Antibody Fv variants against the SWIRM domain of yeast Ada2

The surface covered by this antibody Fv was a helical face of the SWIRM domain of Ada2, a subunit of the Saccharomyces cerevisiae SAGA complex, together with the loop following that helix and the nearby C-terminal tail. It mixed hydrophobic side chains with long charged ones. All structures and outcomes here came from computational prediction, and no binding was measured.

Target sequence: GGRKKNMTISDIQHAPDYALLSNDEQQLCIQLKILPKPYLVLKEVMFRELLKTGGNLSKSACRELLNIDPIKANRIYDFFQSQNWM

Starting Fv: VH: EVQLVQSGAEVKKPGSSVKVSCKASGGSFRSYAISWVRQAPGQGLEWMGGIFPVDGVTNYAQKFQGRVTITADESTSTAYMELSSLRSEDTAVYYCARLKLSTLSYASWGQGTLVTVSS VL: NFMLTQPHSVSESPGKTVTISCTRSSGNIGKNGGYWYQQRPGSAPTTVIYRGNNRPSGVPDRFSGSIDSSSNSASLTISGLKTEDEADYYCQSLDFKQKTSVFGGGTKLTVL

Here is the predicted structure of the unmutated complex.
């Protein structure tokens, strides 16, 4: 199929729930071209897994868990580490 | 807007059991963990345990291990806490609270259920 | 298991700033951040700070939190104190390893 139109910064900034994100999360969503609501779902999945595993989540397990583009999953994993959330 | 409604106050004798219900409304029941937190008169908050309704996985504070059972019925969006072998020191207000997974905070609390244990 | 230690009470005048401390006895408080709850008499607690320094919608920006890794503590700071801030404040920390949650003993804030 043809290429989809790239999501603009404005599309993300005006999407529902943008204001619920921290400044760093807003930048992450812009960089990864993920809308705020889908991002919040991924965030919930990450935290649920961290609570269930006792904080033991590898990057490879994160890629399987999130089931999104592996590059974006890696970036979310690194972001969680940078925020001291894991 | 009230998200969690608990069952009414109970008066119990030592050695008996109590089961408190917590009905959730609004939001996705699967997006939360439900915890039970009690508060004895004039005392602080004490976490008892919690459950992930999506798969029924429970965790209990060591102090209550063996006496507390937490369950959830996803079809009615209701969590339950049963405390057995009641003693006078179990007299407390028992709260259910929703741990919102996106913030890892107790975003919603029930109104509390007073359980009085007296002979 | 760990304990969270808070002062039993603090007081300060309206318009001033107060800081309530919460020290974790073992493990690293900074990894999971600190959580703060306000409770007025006869009411259920409400969240004022989560994961160190995040405010839920509706909580004024005069409430702030911080983490001090060297002392293994969290702090709640309330600036511009109002009489409505008079309440009990509880810190809380998650223990992912033990899969438990722990509350501090609570601090009574008096605004005089």
């Amino acid at each position: 199929g043809g290429r989809k139109k790239n999501m603009t910064i404005s599309d993300i900034q005006h999407a529902p729930d943008y204001a619920l994100l921290s400044n760093d999360e807003q930048q992450l969503c812009i960089q990864l071209k993920i809308l705020p609501k889908p991002y919040l779902v991924l965030k919930e999945v990450m935290f649920r897994e961290l609570l269930k595993t006792g904080g033991n989540l590898s990057k490879s397990a994160c890629r399987e868990l999130l089931n999104i583009d592996p590059i974006k999953a890696n970036r979310i994993y690194d972001f969680f580490q940078s925020q001291n959330w894991m | 807007e009230v998200q969690l409604v608990q069952s009414g106050a109970e008066v119990k004798k030592p050695g008996s059991s109590v089961k408190v219900s917590c009905k959730a409304s609004g939001g996705s029941f699967r997006s939360y963990a439900i915890s039970w937190v009690r508060q004895a008169p004039g005392q602080g908050l004490e976490w008892m345990g919690g459950i992930f309704p999506v798969d029924g996985v429970t965790n209990y504070a060591q102090k209550f291990q063996g006496r507390v059972t937490i369950t959830a019925d996803e079809s009615t969006s209701t969590a339950y806490m049963e405390l057995s072998s009641l003693r006078s020191e179990d007299t407390a207000v028992y709260y259910c609270a929703r741990l919102k997974l996106s913030t890892l905070s107790y975003a919603s609390w029930g109104q509390g259920t007073l359980v009085t244990v007296s002979s | 298991n760990f304990m969270l230690t808070q002062p039993h009470s603090v007081s300060e005048s309206p318009g001033k700033t107060v800081t309530i401390s919460c020290t974790r006895s073992s493990g690293n408080i900074g990894k999971n951040g600190g959580y703060w709850y306000q409770q007025r008499p006869g009411s259920a607690p409400t969240t004022v700070i989560y994961r160190g320094n995040n405010r839920p919608s509706g909580v004024p920006d005069r409430f702030s939190g911080s983490i001090d890794s060297s002392s293994n503590s969290a702090s709640l700071t309330i600036s511009g104190l109002k009489t409505e801030d008079e309440a009990d404040y509880y810190c809380q920390s998650l223990d992912f390893k033990q899969k438990t949650s722990v509350f501090g003993g609570g601090t009574k804030l008096t605004v005089l």

Numbering ran sequentially along each chain and followed no antibody scheme. At the start, heavy Phe52 in CDR-H2 lay against target Arg48, Leu51 and Lys52, and heavy Asp55 formed a salt bridge with that lysine. In CDR-H3, heavy Leu101, Ser102 and Leu104 covered target Lys43, Glu44, Phe47 and Arg48. Light Arg51 in CDR-L2 rested on target Trp85, while light Phe96 and Lys99 in CDR-L3 met the end of the helix and the loop beyond. Each variant was built on and compared with the best design so far, called the baseline.

Heavy Val54Tyr, heavy Leu99Glu and light Gly30Tyr together decreased predicted affinity. The original residues, in CDR-H2, H3 and L1, had only grazed target Arg48, Leu51 and Asn84, respectively. The variant had no reliable pose, so its contacts could not be read. A charge near target Leu51 or the bulk of the tyrosines may have been unfavorable.

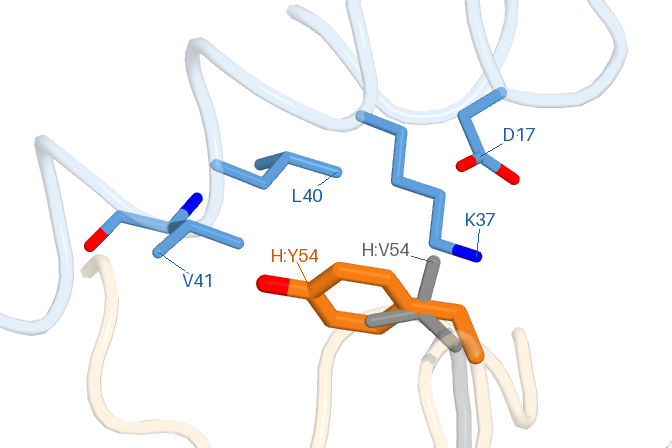
Heavy Val54Tyr, with the old binder overlaid on the new pose, showing the old side chain in gray, the new one in orange, and target Asp17, Lys37, Leu40 and Val41 in blue. These views use one predicted model apiece and draw its polar contacts as dashes; some don't hold up in repeat predictions, and the text doesn't count them.

Light Phe96His, made alone, was predicted to impair binding. The phenylalanine had covered target Leu50, Leu51 and Gly54, whereas the histidine variant could not be placed with confidence. This nonpolar patch probably suited a smaller, more polar ring less well.

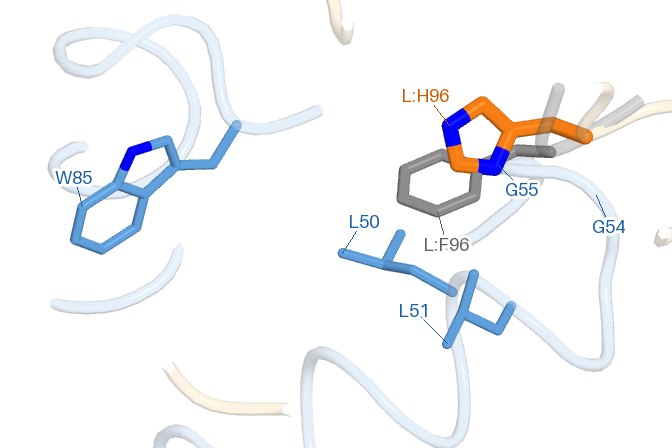
Light Phe96His with target Leu50, Leu51, Gly54, Gly55 and Trp85.

A variant combining heavy Ser31Gly, heavy Val57Thr and light Gly30Arg was inferior by the score. Heavy Ser31 in CDR-H1 had brushed target Glu44, light Gly30 had brushed target Asn84, and heavy Val57 in CDR-H2 had lacked a steady partner. The new pose was uncertain, and such marginal contacts did not explain the loss.

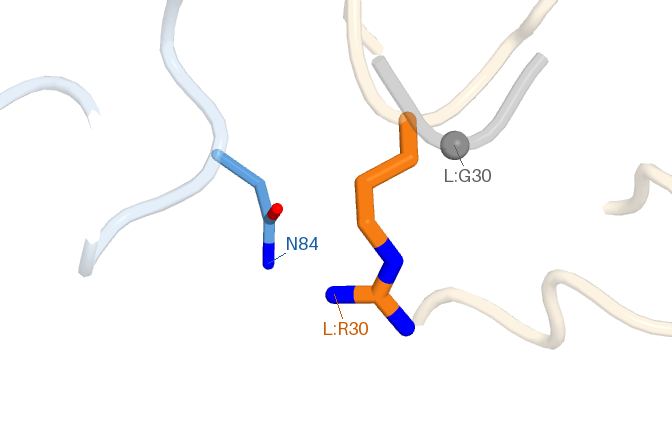
Light Gly30Arg with target Asn84.

Pairing heavy Leu104Tyr with light Arg51Met left predicted affinity about the same. The tyrosine kept the leucine's contact with target Phe47 and added a hydrogen bond to its backbone, while the methionine retained target Trp85 and reached target Lys43 and Phe47. Elsewhere, heavy Ser31 and light Lys31 gained contacts, but heavy Phe52 lost target Lys52. The added contacts brought no net benefit, and neither swap was kept.

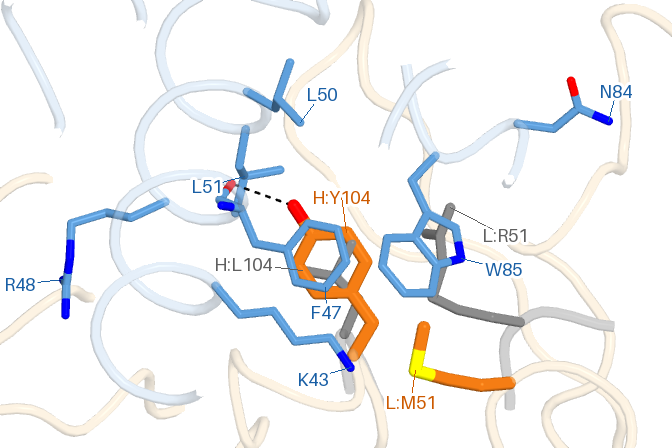
Light Arg51Met and heavy Leu104Tyr among target Lys43, Phe47, Leu51 and Trp85.

Light Asn28Lys, Lys31Tyr and Phe96Asn were jointly predicted to destabilize the complex. No dependable pose emerged. In CDR-L1, light Asn28 had made no steady contact and light Lys31 had scarcely reached target Asn84. Loss of the ring over target Leu50 and Leu51 was therefore the likeliest cause, in line with the histidine result, although this variant did not isolate it.

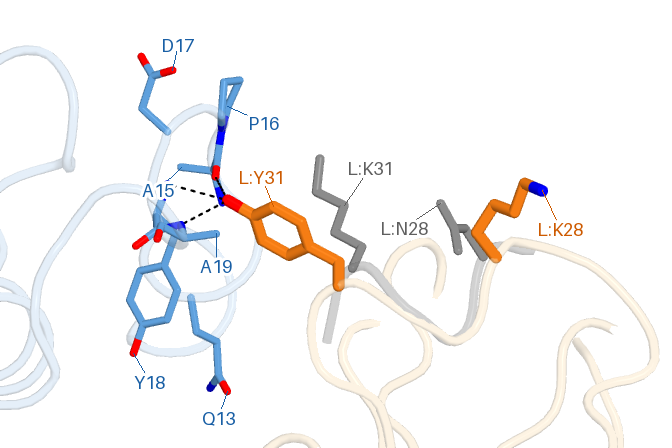
Light Lys31Tyr and Asn28Lys, with the old binder overlaid on the new pose, beside target Gln13, Pro16, Asp17 and Tyr18.

With heavy Val57Thr, light Lys31Tyr and light Leu94Ile, the design was roughly level with the baseline by the score. The threonine packed against and hydrogen bonded to target Lys52, which the valine had not steadily reached. The isoleucine in CDR-L3 firmed up a faint contact with target Leu51, and the tyrosine, like the lysine before it, only skimmed target Asn84. The set was not carried forward.

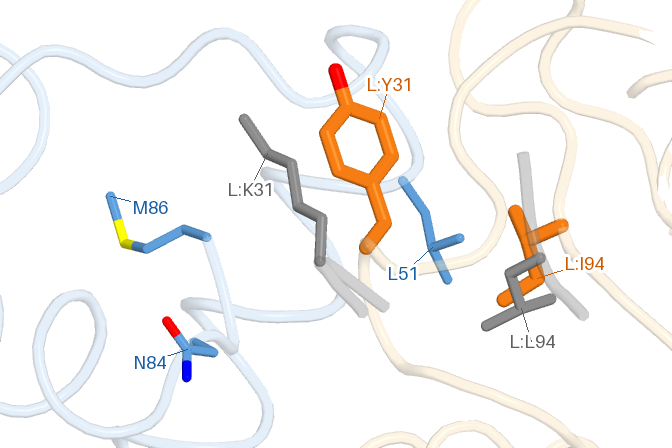
Light Lys31Tyr and Leu94Ile with target Leu51, Asn84 and Met86.

Light Lys97Tyr on its own decreased predicted affinity. This CDR-L3 lysine had made only glancing contact with target Gly54, yet the variant had no trustworthy pose. The contacts offered no explanation, though an aromatic neighbor might have disturbed the loop presenting light Phe96.

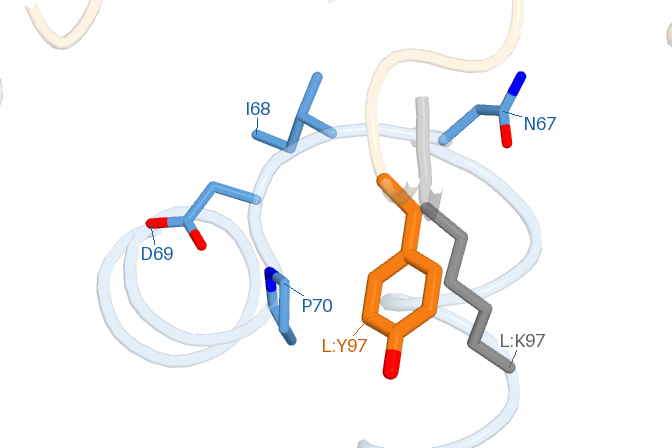
Light Lys97Tyr, with the old binder overlaid on the new pose, beside target Asn67, Ile68, Asp69 and Pro70.

The combination of light Lys31His, Arg51Trp and Phe96Pro was predicted to impair binding. Its pose was too uncertain to show what replaced the old packing on target Trp85, Leu50, Leu51 and Gly54. Proline removes the aromatic ring and constrains the backbone, which made it a plausible cause, but the bulky tryptophan or the histidine could have contributed.

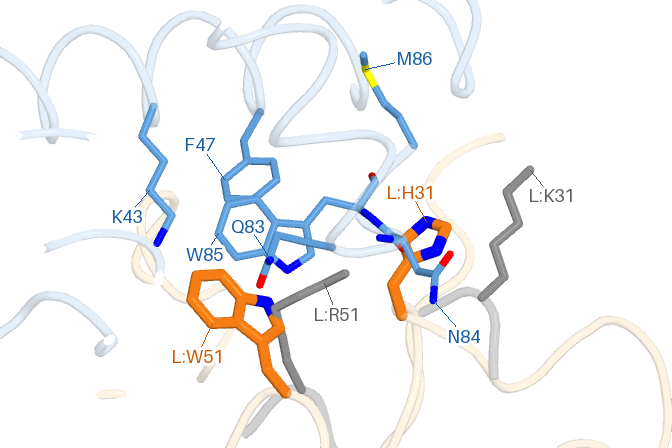
Light Lys31His and Arg51Trp, with the old binder overlaid on the new pose, near target Phe47, Asn84, Trp85 and Met86.

Heavy Ser31Gly, light Gly30Arg and light Ser101His produced a large increase in predicted affinity, and all three entered the baseline. The glycine still only brushed target Glu44, the arginine only brushed target Asn84, and light position 101 in CDR-L3 remained without a steady partner. Heavy Val57 gained packing on target Lys52, while heavy Ser102 lost it on target Glu44. These shifts did not explain so large a gain. Two of the swaps had earlier fared poorly alongside heavy Val57Thr, which suggested an indirect role for the histidine, perhaps in loop shape, though it was never tested alone.

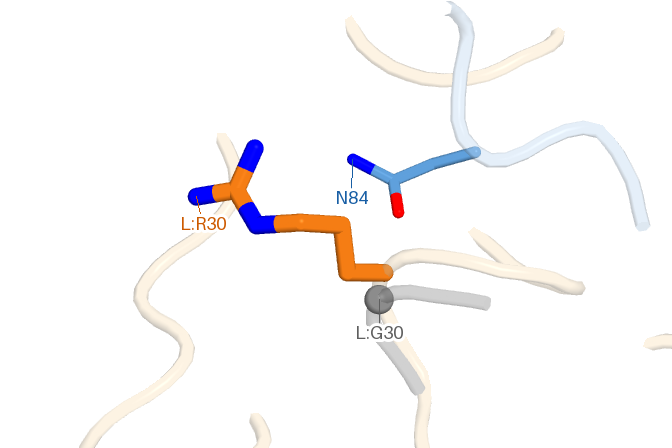
Light Gly30Arg beside target Asn84.

Heavy Phe52Gln was predicted to destabilize the complex severely. The ring had spanned target Arg48, Leu51 and Lys52, and without it no convincing pose was found. Arginine and lysine have long hydrocarbon stems, which together with the leucine probably formed a nonpolar seat that an amide could not fill.

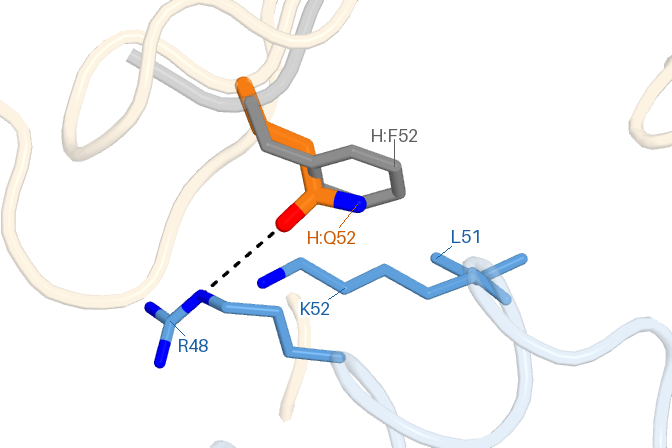
Heavy Phe52Gln with target Arg48, Leu51 and Lys52.

Heavy Val57Thr together with light Phe96Tyr was predicted to improve binding, and both were kept. The threonine lay against target Lys52, as the valine had in this baseline. The tyrosine retained the phenylalanine's contacts with target Leu51, Gly54 and Gly55, added target Leu50, and hydrogen bonded to the backbone of target Trp85. Light Leu94 also settled onto target Leu51. Keeping the ring while adding a hydroxyl was an appealing explanation, but the gain belonged to the pair.

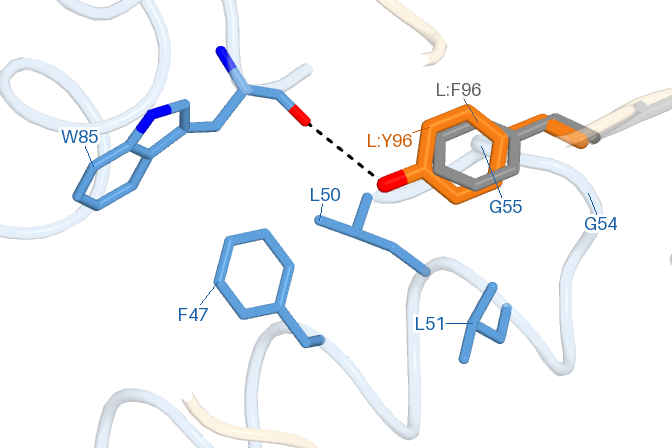
Light Phe96Tyr with target Phe47, Leu50, Leu51, Gly54, Gly55 and Trp85.

The reversion heavy Gly31Ser, made with light Lys31Arg, had little effect on predicted affinity. Both positions had been at the fringe of the interface. The serine now hydrogen bonded to target Glu44, and the arginine bonded to the backbone of target Gly55 and leaned on target Met86, while light Lys99 lost target Thr53. Exposed hydrogen bonds compete with water, which may have limited their value. The baseline was retained.

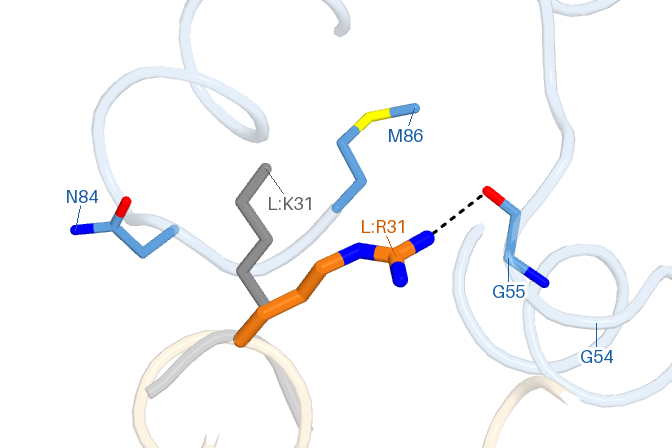
Light Lys31Arg with target Gly54, Gly55, Asn84 and Met86.

Light Leu94Trp plus light Tyr96Gln proved inferior by the score. The tryptophan maintained the leucine's contact with target Leu51, but the glutamine held only target Gly54, giving up the tyrosine's other packing and its hydrogen bond. Light Lys99 also lost its bond to the backbone of target Lys52. The result fitted a need for a large ring at light position 96, although a cost from the tryptophan could not be excluded.

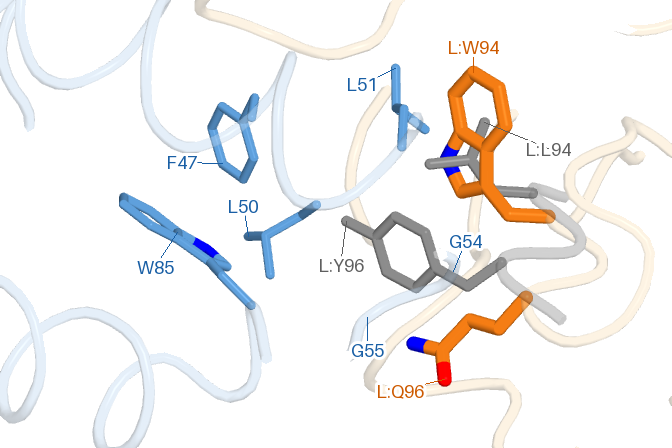
Light Tyr96Gln and Leu94Trp with target Leu50, Leu51, Gly54 and Trp85.

The single swap light Arg51Leu slightly increased predicted affinity and joined the baseline. The leucine kept the arginine's contact with target Trp85 and added target Phe47, while heavy Val54 lost packing on target Arg48. A nonpolar side chain plausibly suited these aromatic residues better. Methionine had reached both without a net gain and tryptophan had appeared in a poorer variant, but each had come with other swaps.

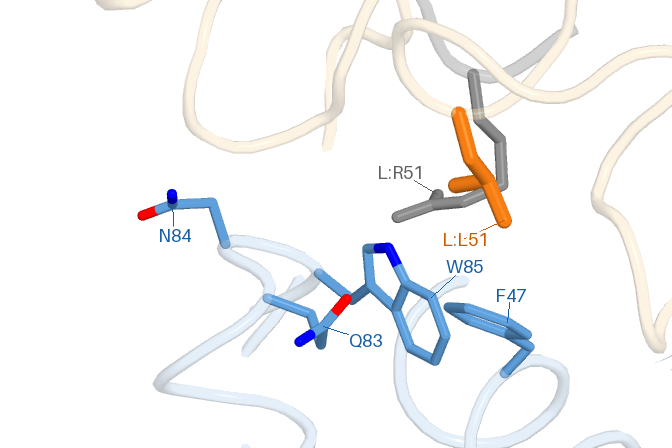
Light Arg51Leu with target Phe47, Gln83, Asn84 and Trp85.

Light Lys97Gln was predicted to leave binding essentially unchanged and was not adopted. Both side chains only grazed target Gly54, and heavy Thr57 lost its packing on target Lys52. The positive charge at light position 97 thus seemed dispensable, so the earlier tyrosine had more likely suffered from its bulk or shape.

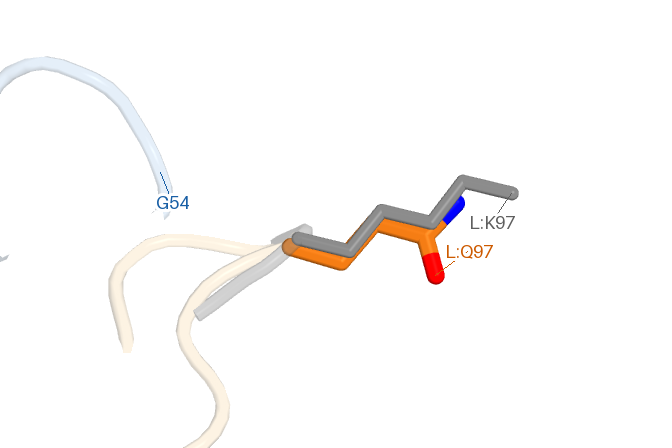
Light Lys97Gln with target Gly54.

Light Leu94Met was about equal to the baseline by the score, so the leucine stayed. The methionine loosened the contact with target Leu51, while heavy Gly31 gained a backbone hydrogen bond to target Glu44. Light position 94 appeared to tolerate several medium-sized nonpolar side chains.

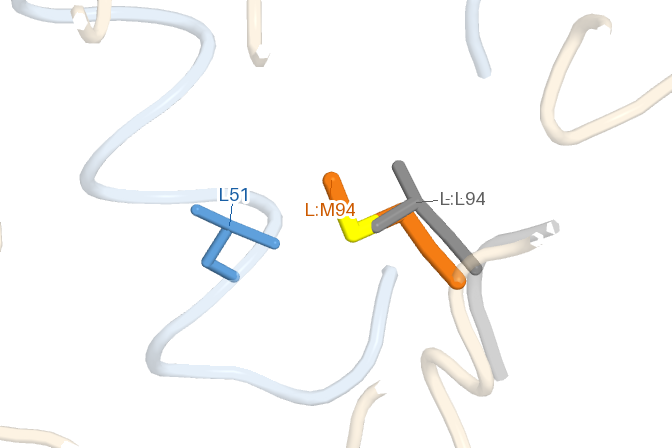
Light Leu94Met with target Leu51.

With heavy Thr57Lys, predicted affinity decreased sharply. The threonine had rested on target Lys52, whereas the lysine found no steady partner. Light Lys99 also lost target Gly54, though heavy Gly31 gained a backbone bond to target Glu44. Since the threonine's contact had lapsed harmlessly in the light Lys97Gln variant, the likelier problem was a long, positive side chain near target Lys52 and its salt bridge.

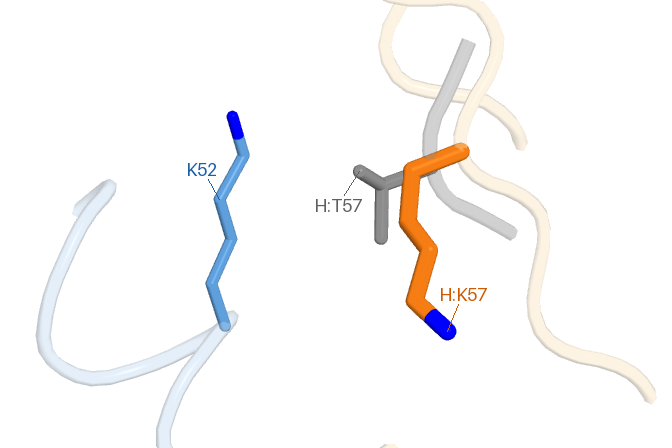
Heavy Thr57Lys with target Lys52.

Light Asn32His was predicted neither to stabilize nor to destabilize the complex appreciably, and it was set aside. The CDR-L1 asparagine had hardly touched target Asn84 and the histidine made no steady contact, so there was apparently little to lose.

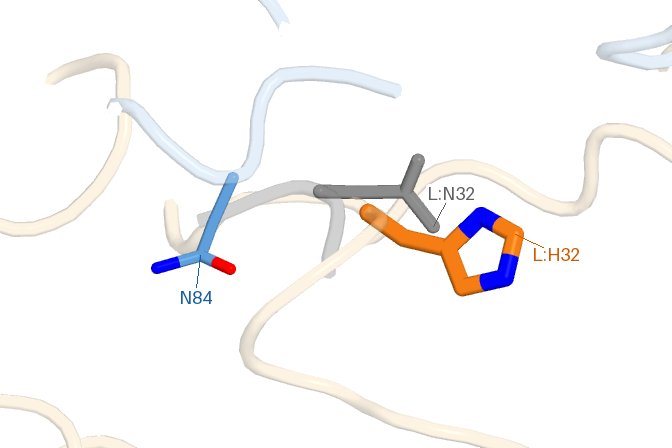
Light Asn32His with target Asn84.

The best design overall was the baseline established by light Arg51Leu, which also carried heavy Ser31Gly and Val57Thr and light Gly30Arg, Phe96Tyr and Ser101His. It was far superior to the start by the score, and its interface was predicted with confidence.

Final Fv: VH: EVQLVQSGAEVKKPGSSVKVSCKASGGSFRGYAISWVRQAPGQGLEWMGGIFPVDGTTNYAQKFQGRVTITADESTSTAYMELSSLRSEDTAVYYCARLKLSTLSYASWGQGTLVTVSS VL: NFMLTQPHSVSESPGKTVTISCTRSSGNIRKNGGYWYQQRPGSAPTTVIYLGNNRPSGVPDRFSGSIDSSSNSASLTISGLKTEDEADYYCQSLDYKQKTHVFGGGTKLTVL

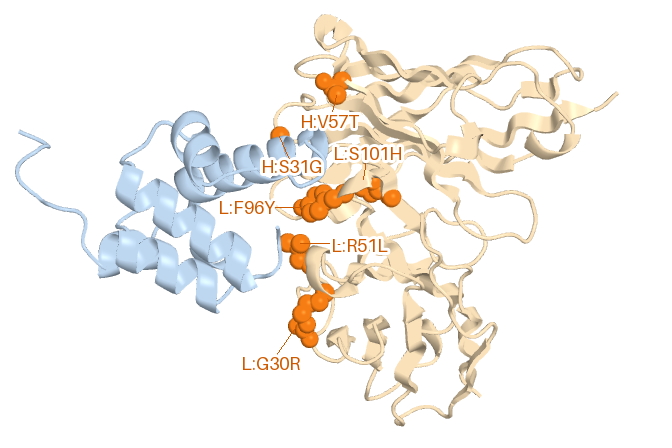
The whole final complex, with the target in pale blue, the binder in pale orange and the side chains that differ from the start as orange spheres.

The predictions favored a binder with two aromatic rings around target Leu51: phenylalanine at heavy position 52, and phenylalanine or tyrosine at light position 96, where tyrosine also reached the backbone of target Trp85. Leucines at heavy positions 101 and 104 and light positions 51 and 94 extended the nonpolar cover over the helix and tail. Target Lys52 was met by an acid at heavy position 55, a small neutral residue at heavy position 57, and light Lys99 bonding to its backbone. Heavy Gly31, light Arg30 and light His101 were favored as a set, for reasons the contacts left unclear. The predictions argued against smaller or more strongly polar replacements for either ring, lysine at heavy position 57 and tyrosine at light position 97, and they gave little reward for extra hydrogen bonds at the rim.